Fitting a minibinder to a Sphingomonas anti-anti-sigma regulatory factor

How can a small protein hold on to a helical surface where oily aromatic rings lie beside charged side chains? Burying a ring is generally favorable, but taking a charge out of water is costly unless a polar partner awaits it. This site on an anti-anti-sigma regulatory factor from Sphingomonas poses that problem for a 94-residue minibinder. All structures and binding outcomes here are computed predictions, not measurements.

Target sequence: MTAEDLRTRLVFAADFEGATEIDASGVESVGQAVLQLLVAANREARQSGQPFSIHNPSPAFVHRVVASRLADEIGLEIEKDDLQ

Starting binder: SELEELERILALVEEFLRAARRLKGRGDRGKARRFIRFLIRFAEDRGIGPRRVEVAKRYYREADRYSARDLYEAMIIFLKSLRSIIRSRIAEAL

Here is the predicted structure of the unmutated complex.
């Protein structure tokens, strides 16, 4: 997942689908640019009343989000087992 | 790699196709026109199908002559042509 392709998908979902659903399965690494895009997209979706969700987060995705303390900022619910 | 990039672009085109089919029949020409502009920009940014892009630009300029349904149908055809181009490039890269 590149930041450019994610940005394209996020703009499309917000403008033309009215909801954003991100499949984070199979993500092996997450860059800072990708995290910042997800934070901004979740914030904007909340402000406009649009659904935003991240599905099937891989262990690598969860670990990176927790390490950056961004779970709440991207609307990701963290299970206690994910923290091990 | 070029193959990984092409596969990512193909996945986006498939998503846009699904959305176009859902949006067809909504009766909102303004949104349909913005959808065309988005697709033109997407294809130009990635250098895909410049001849097909010129056709899409004509629909964008003349959008007032078409229903929203017809505009979305034109974009479904456009997206299918991009998909075919991308699939051909993937086959060549293998």
């Amino acid at each position: 997942m590149t930041a450019e392709d994610l940005r394209t998908r996020l703009v499309f979902a917000a403008d033309f689908e009215g909801a954003t659903e991100i499949d984070a399965s199979g993500v092996e690494s997450v860059g800072q640019a990708v995290l910042q895009l997800l934070v901004a997209a979740n914030r904007e979706a909340r402000q406009s009343g649009q659904p935003f969700s991240i599905h099937n987060p891989s262990p690598a995705f969860v670990h990176r989000v927790v390490a950056s303390r961004l779970a709440d900022e991207i609307g990701l619910e963290i299970e206690k087992d994910d923290l091990q | 790699s070029e193959l990984e990039e092409l596969e990512r672009i193909l996945a986006l085109v498939e998503e846009f196709l699904r959305a176009a089919r859902r949006l067809k029949g909504r009766g909102d020409r303004g949104k349909a026109r913005r959808f065309i502009r988005f697709l033109i920009r997407f294809a130009e940014d990635r250098g895909i199908g410049p001849r097909r892009v010129e056709v899409a630009k004509r629909y964008y300029r003349e959008a007032d002559r078409y229903s929203a349904r017809d505009l979305y149908e034109a974009m479904i055809i456009f997206l299918k042509s991009l998909r075919s181009i991308i699939r051909s490039r993937i086959a060549e890269a293998l």

At the start, binder F16 and A19 (helix 1) and K31, R34, F35 and F38 (helix 2) gather around the target's F12 and F16. Binder L12 rests against target D5 and R9, and binder F42 against target T8. Salt bridges join binder R8 and R46 to target D5, binder E15 to target R9, and binder R22 to target E17.

Each candidate is made from, and compared with, the reference, meaning the best binder so far. All mutations are in the binder.

Candidate 1. Is the F38L variant predicted to be worse at binding than the reference?

Result: Yes, it is worse. In helix 2, F38 lies against target T8, V11, F12 and F16. With leucine, the binder cannot be placed reliably, which suggests that spanning this patch takes a broad ring. The starting design remains the reference.

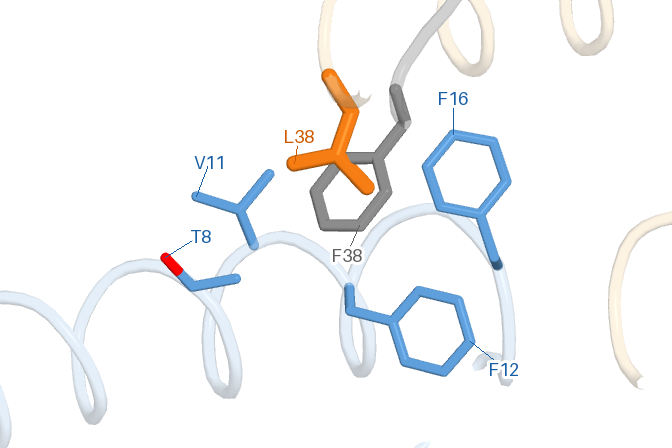
F38L with target T8, V11, F12 and F16, showing the old side chain in gray, the new one in orange and target residues in blue. These views use one predicted model apiece and draw its polar contacts as dashes; the discussion ignores those that don't recur across predictions.

Candidate 2. Does the F38T variant bind less well than the reference in the model?

Result: Yes, less well. Again no dependable binding arrangement emerges. Threonine is small and partly polar, and probably cannot cover the nonpolar surface beneath the ring. F38 stays.

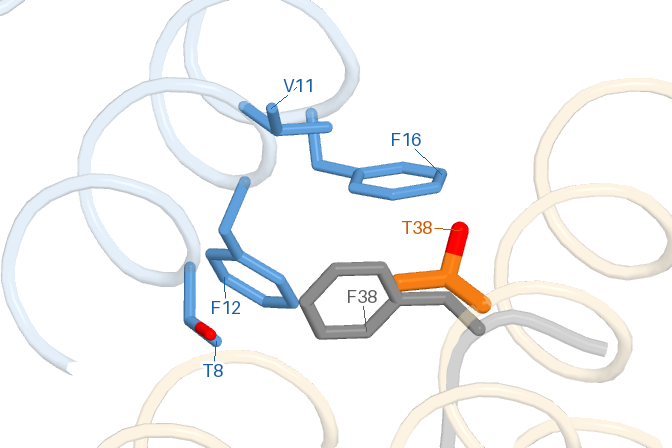
F38T with target T8, V11, F12 and F16.

Candidate 3. If D64G is introduced, does predicted binding go down?

Result: No, it holds steady. Position 64 lies in helix 3, where neither aspartate nor glycine makes lasting contact with the target. The mutation is not kept.

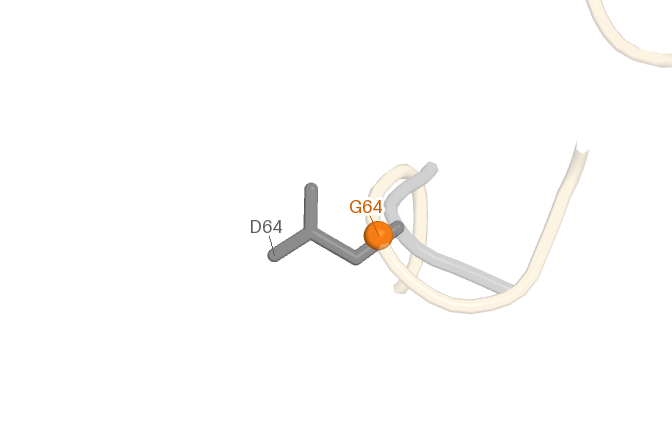
D64G, with no target residue near enough to draw.

Candidate 4. Which word fits the E15R variant's predicted binding, stronger or weaker?

Result: Stronger. This charge reversal in helix 1 gives up the salt bridge to target R9 and puts two positive charges close together, but the arginine lies against target E17 and pairs with it. Binder R22 trades its own bridge to E17 for a hydrogen bond to the backbone of target F16, a residue that binder L23 now also meets. Binder R8 loses its bridge to target D5, and binder R46 its hydrogen bond to target T8. The gains around target F16 and E17 may outweigh these costs. E15R is carried forward.

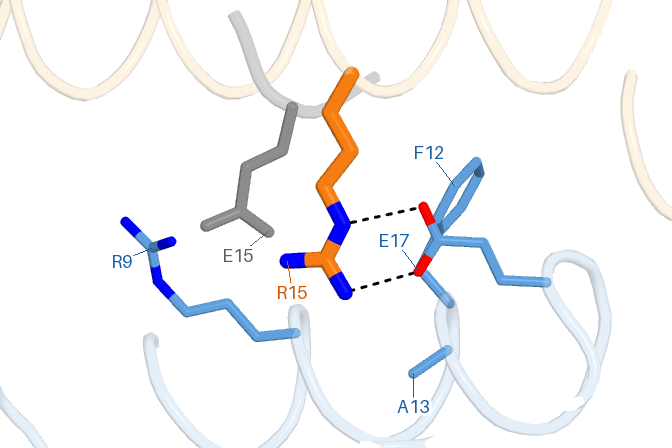
E15R with target R9, F12, A13 and E17.

Candidate 5. How does A19V change predicted affinity for the target?

Result: It probably raises it. Alanine at this helix 1 position reaches only target F12, whereas valine also reaches target F16 and E17. Its extra methyl groups plausibly fill a gap beside the rings. The binder's R8 salt bridge and R46 hydrogen bond return, although its R15 and L23 sit less snugly against the target. A19V joins the reference.

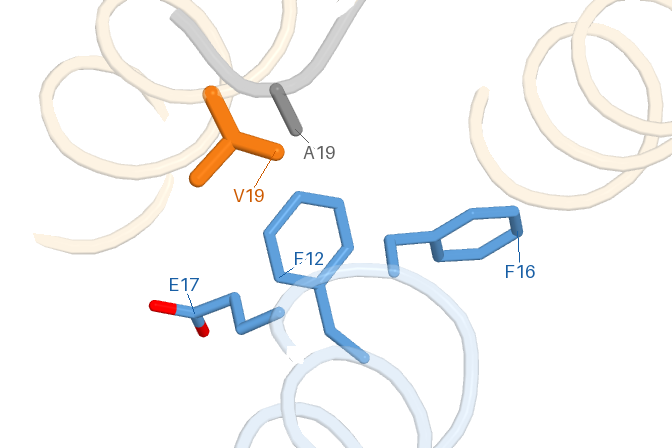
A19V with target F12, F16 and E17.

Candidate 6. What happens to modelled affinity when R22K and F35Q are introduced together?

Result: It falls sharply, and the binder has no reliable placement. In the reference, R22 in helix 1 only grazes target F16 and E17, while F35 in helix 2 presses on both target rings. A polar amide in that oily spot is the likelier cause, but the two mutations are not separated. Neither is kept.

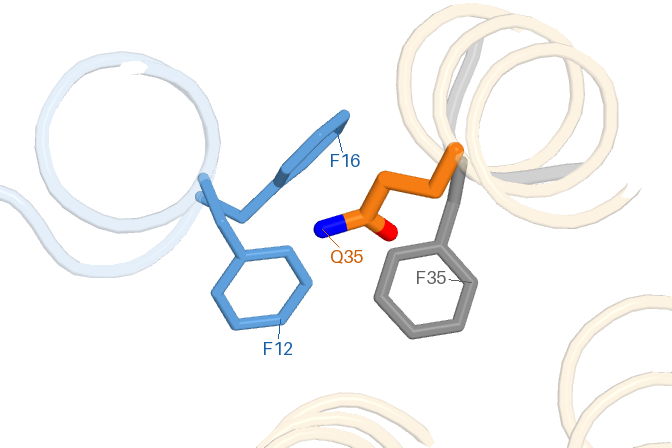
F35Q with target F12 and F16, the variant overlaid on the earlier design's pose.

Candidate 7. Is the L23I variant expected to be worse at binding than the reference?

Result: No, it is about equivalent. Both isomers merely brush target F16 from helix 1, so moving the side chain's branch seems to matter little. L23 stays.

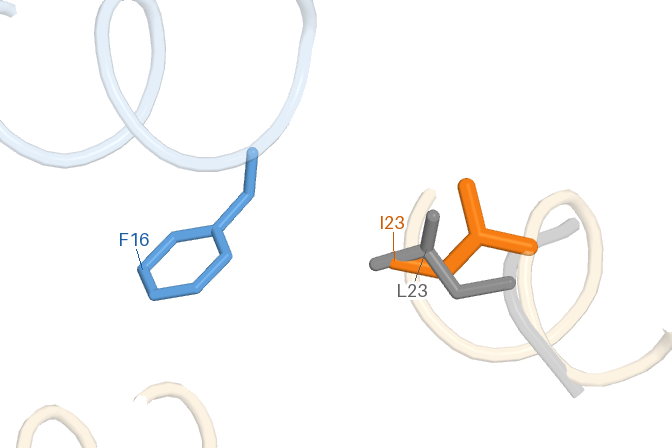
L23I with target F16.

Candidate 8. Is the F35L variant predicted to bind less well than the reference?

Result: No, about as well. Leucine keeps the contacts with target F12 and F16. Position 35 thus appears content with nonpolar bulk, whereas the same swap is costly at position 38. With no gain, the reference keeps F35.

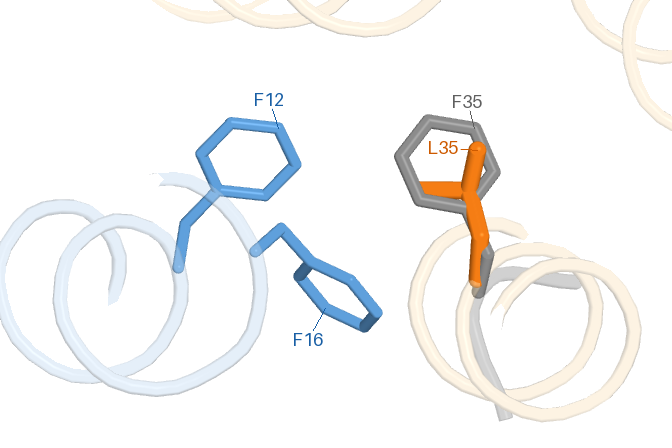
F35L with target F12 and F16.

Candidate 9. If R46N is introduced, does computed binding go down?

Result: Yes, it drops. From helix 2, R46 forms a salt bridge with target D5 and a hydrogen bond to target T8. Asparagine holds neither partner, presumably because it lacks both the charge and the reach. R46 stays.

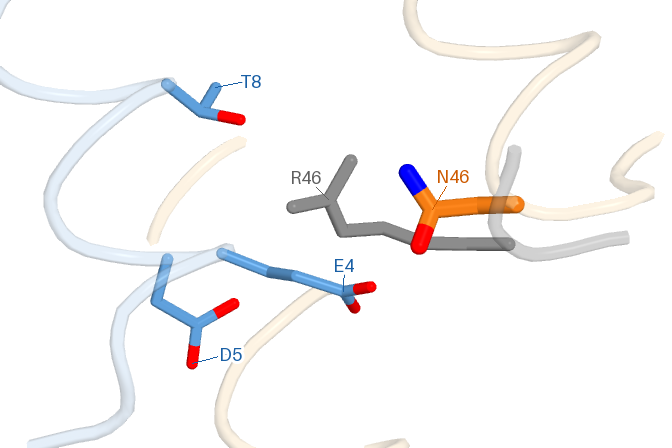
R46N with target E4, D5 and T8.

Candidate 10. Is the R46A variant's predicted binding stronger or weaker?

Result: Weaker. Alanine loses the same links to target D5 and T8. Since alanine suits helices well, missing polar contacts explain both substitutions better than a destabilized helix would. The reference is unchanged.

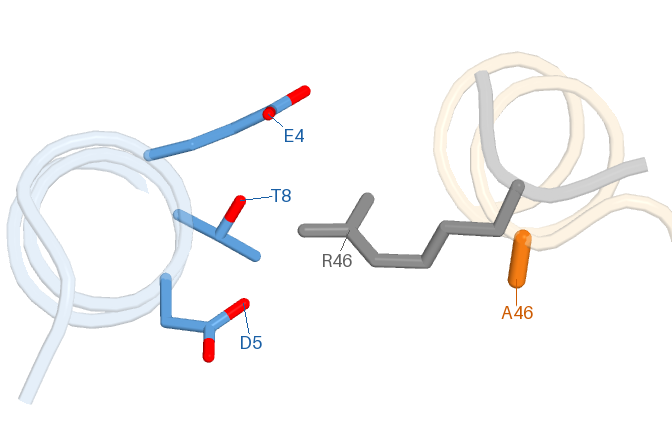
R46A with target E4, D5 and T8.

Candidate 11. How do L12F and F16S together change expected affinity?

Result: They probably lower it a great deal. In helix 1, the new ring at position 12 meets target F12, where leucine meets target R9. Serine 16 still touches target F12 but offers much less nonpolar surface than phenylalanine. Binder R8 also loses its bridge to target D5, and binder R46 its hydrogen bond to target T8. Either mutation could be responsible, and both are dropped.

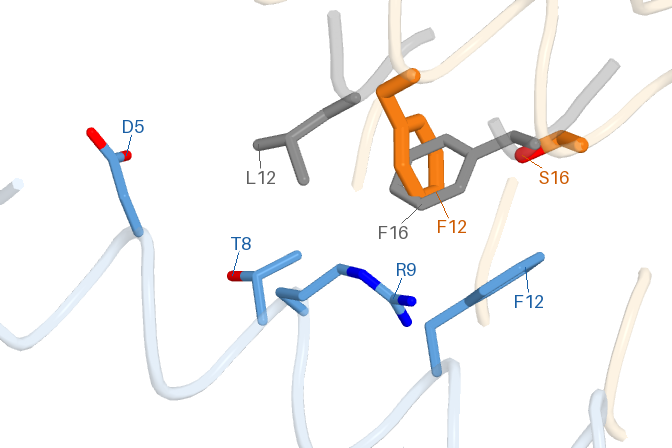
L12F and F16S with target D5, T8, R9 and F12.

Candidate 12. What happens to predicted affinity when R8M and F16L are introduced?

Result: It falls steeply, leaving no trustworthy model of the complex. Methionine cannot replace the charge that binder R8 offers target D5, and leucine removes the ring that binder F16 lays against target F12. Either helix 1 change could do the damage, so neither is singled out or kept.

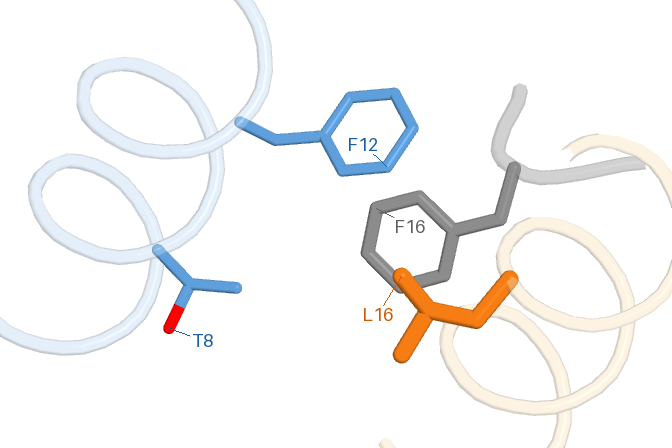
F16L with target T8 and F12.

Candidate 13. Is the variant with L12W and R46A predicted to be worse at binding than the reference?

Result: Yes, it is worse. Tryptophan keeps leucine's contact with target R9 and adds target T8, while alanine 46 again loses its polar partners. R46A alone is already a setback, so the larger ring evidently fails to compensate, and its own effect is uncertain. The reference stands.

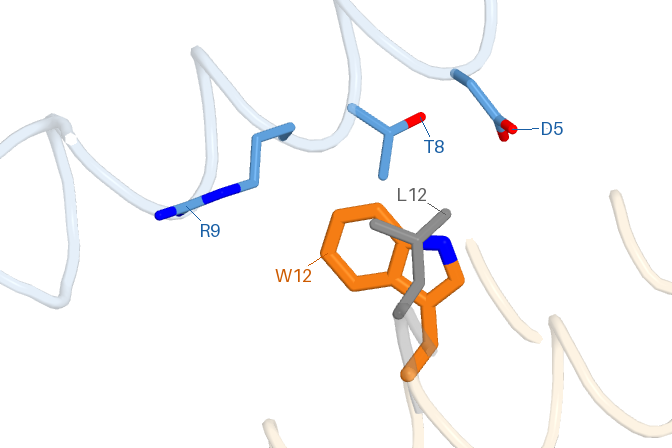
L12W with target D5, T8 and R9.

Candidate 14. In the model, does the variant with F38I and D45A bind less well than the reference?

Result: Yes, far less well, and its position on the target becomes uncertain. In the reference's helix 2, F38 covers target V11, F12 and F16, while D45 only skims target E4. The earlier mutations at position 38 point to the lost ring, though D45A may contribute. Both are discarded.

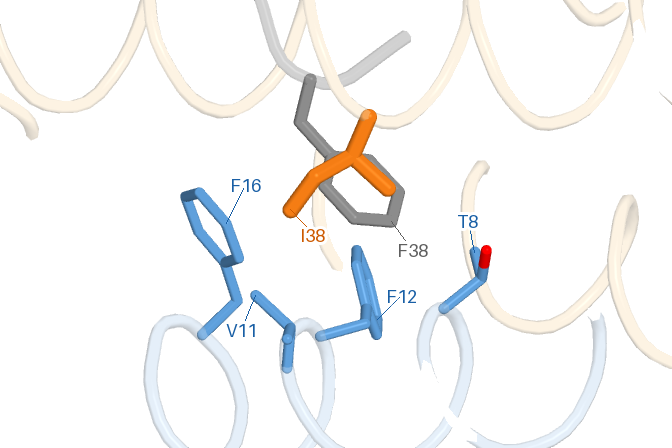
F38I with target T8, V11, F12 and F16.

Candidate 15. If E5R and L12H are introduced, does predicted binding go down?

Result: No, it goes up. In helix 1, leucine's contact with target R9 gives way to a histidine that lies against target D5 and T8 and hydrogen bonds to D5. Binder R46 loses its bridge to that aspartate. Histidine plausibly suits this polar end of the site. Binder position 5 has no lasting target contact before or after, yet its new positive charge could favor an acidic surface from a distance, so the credit cannot be divided. Both mutations enter the reference.

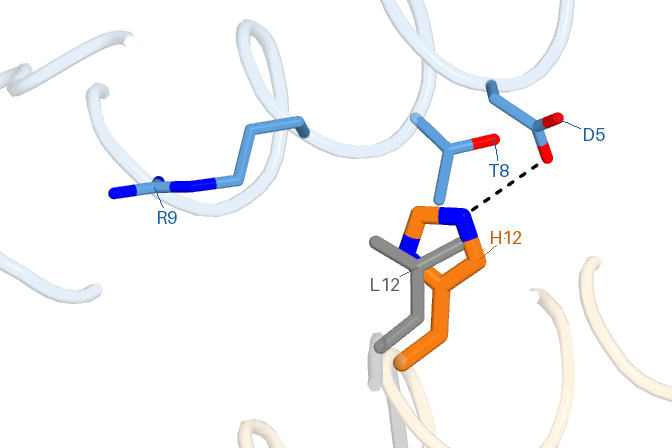
L12H with target D5, T8 and R9.

Candidate 16. Which describes the A93L variant's modelled binding, stronger or weaker?

Result: Neither; it is about equal. In helix 4, neither residue engages the target, so the added bulk apparently has nothing there to cover. A93 stays.

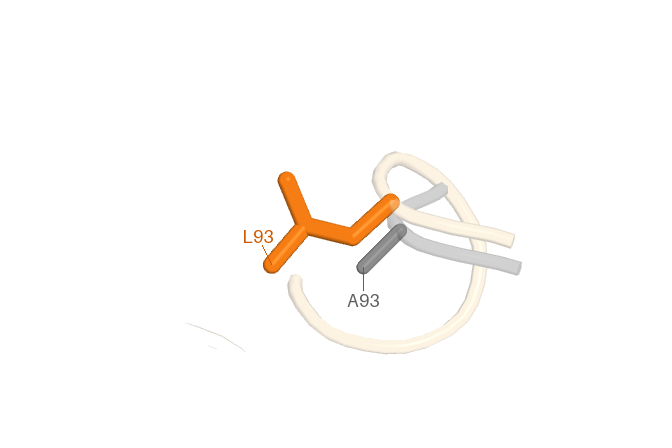
A93L, with no target residue close enough to show.

Candidate 17. How does I86V change computed affinity?

Result: It probably leaves it unchanged. Valine trims a carbon from a helix 4 side chain that has no persistent target contact in either form. I86 stays.

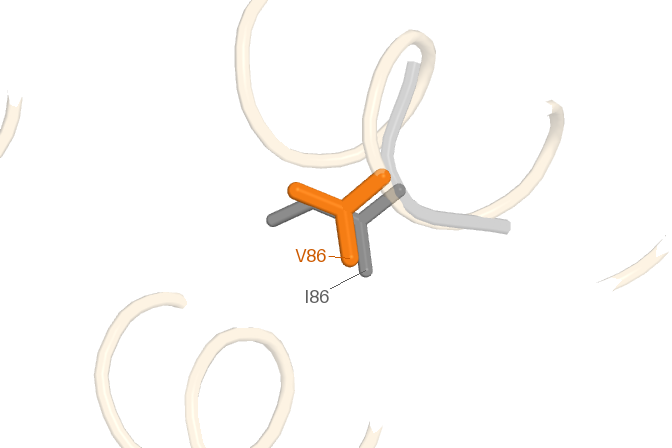
I86V, with no target residue within drawing range.

Candidate 18. What happens to expected affinity when E4G is introduced into the binder?

Result: It holds steady. Neither residue at this helix 1 position keeps contact with the target. Binder R15 slips away from target F12, with no evident cost. The mutation is not adopted.

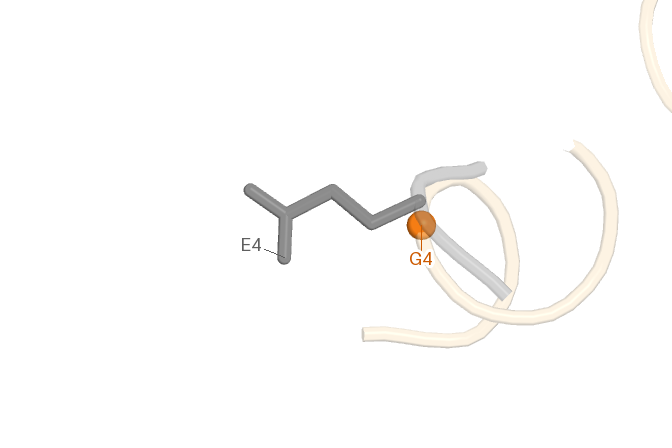
Binder E4G, with no target residue near enough to appear.

Candidate 19. Is the D70E variant predicted to be worse at binding than the reference?

Result: No, it is roughly equivalent. The helix 4 side chain grows longer, keeps its charge and still finds no regular partner on the target. D70 stays.

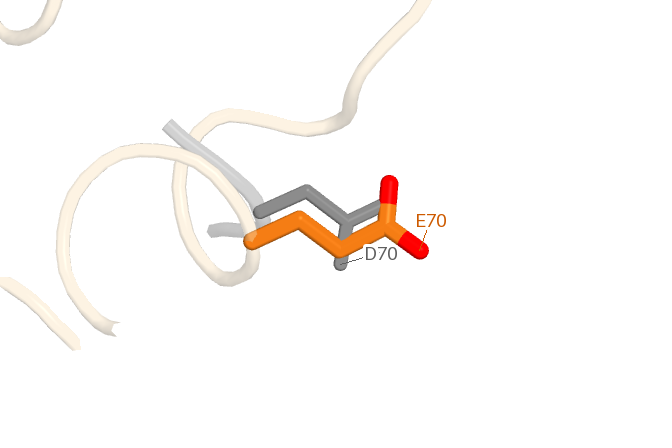
D70E, with no target residue close enough to draw.

The best design overall is candidate 15, which carries E5R, L12H, E15R and A19V. It is predicted to bind far better than the starting design, and its interface is modelled with confidence.

Final binder: SELERLERILAHVERFLRVARRLKGRGDRGKARRFIRFLIRFAEDRGIGPRRVEVAKRYYREADRYSARDLYEAMIIFLKSLRSIIRSRIAEAL

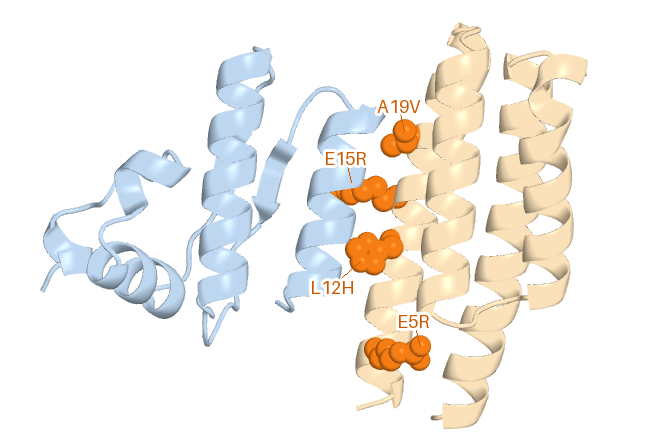
The final complex, with the target in pale blue, the binder in pale orange and side chains that differ from the start as orange spheres.

What, then, does this target want? The predictions favor a nonpolar cradle for its F12 and F16. Binder position 38 does best with phenylalanine, which also covers target V11. Position 35 accepts phenylalanine or leucine, and position 19 prefers valine to alanine. The binder's F16 seems worth keeping, though that evidence comes only from paired mutations. Binder K31 and R34 flank target F16, and binder F42 meets target T8, but these positions are untested.

Around that core, the predictions favor positive or hydrogen-bonding side chains. In the final model, binder R8 pairs with target D5, binder H12 (favored together with R5) hydrogen bonds to the same aspartate, and binder R46 pairs with target E4 while hydrogen bonding to target T8. Arginine is preferred to glutamate at position 15, where it ends up against target R9 and F12. With a like charge nearby and its bridge to target E17 absent from the final model, the contacts do not fully explain that preference.

The predictions argue against smaller side chains at position 38, short neutral ones at 46 and, more tentatively, polar ones at 16 or 35. The single mutations tried away from the interface bring no predicted gain.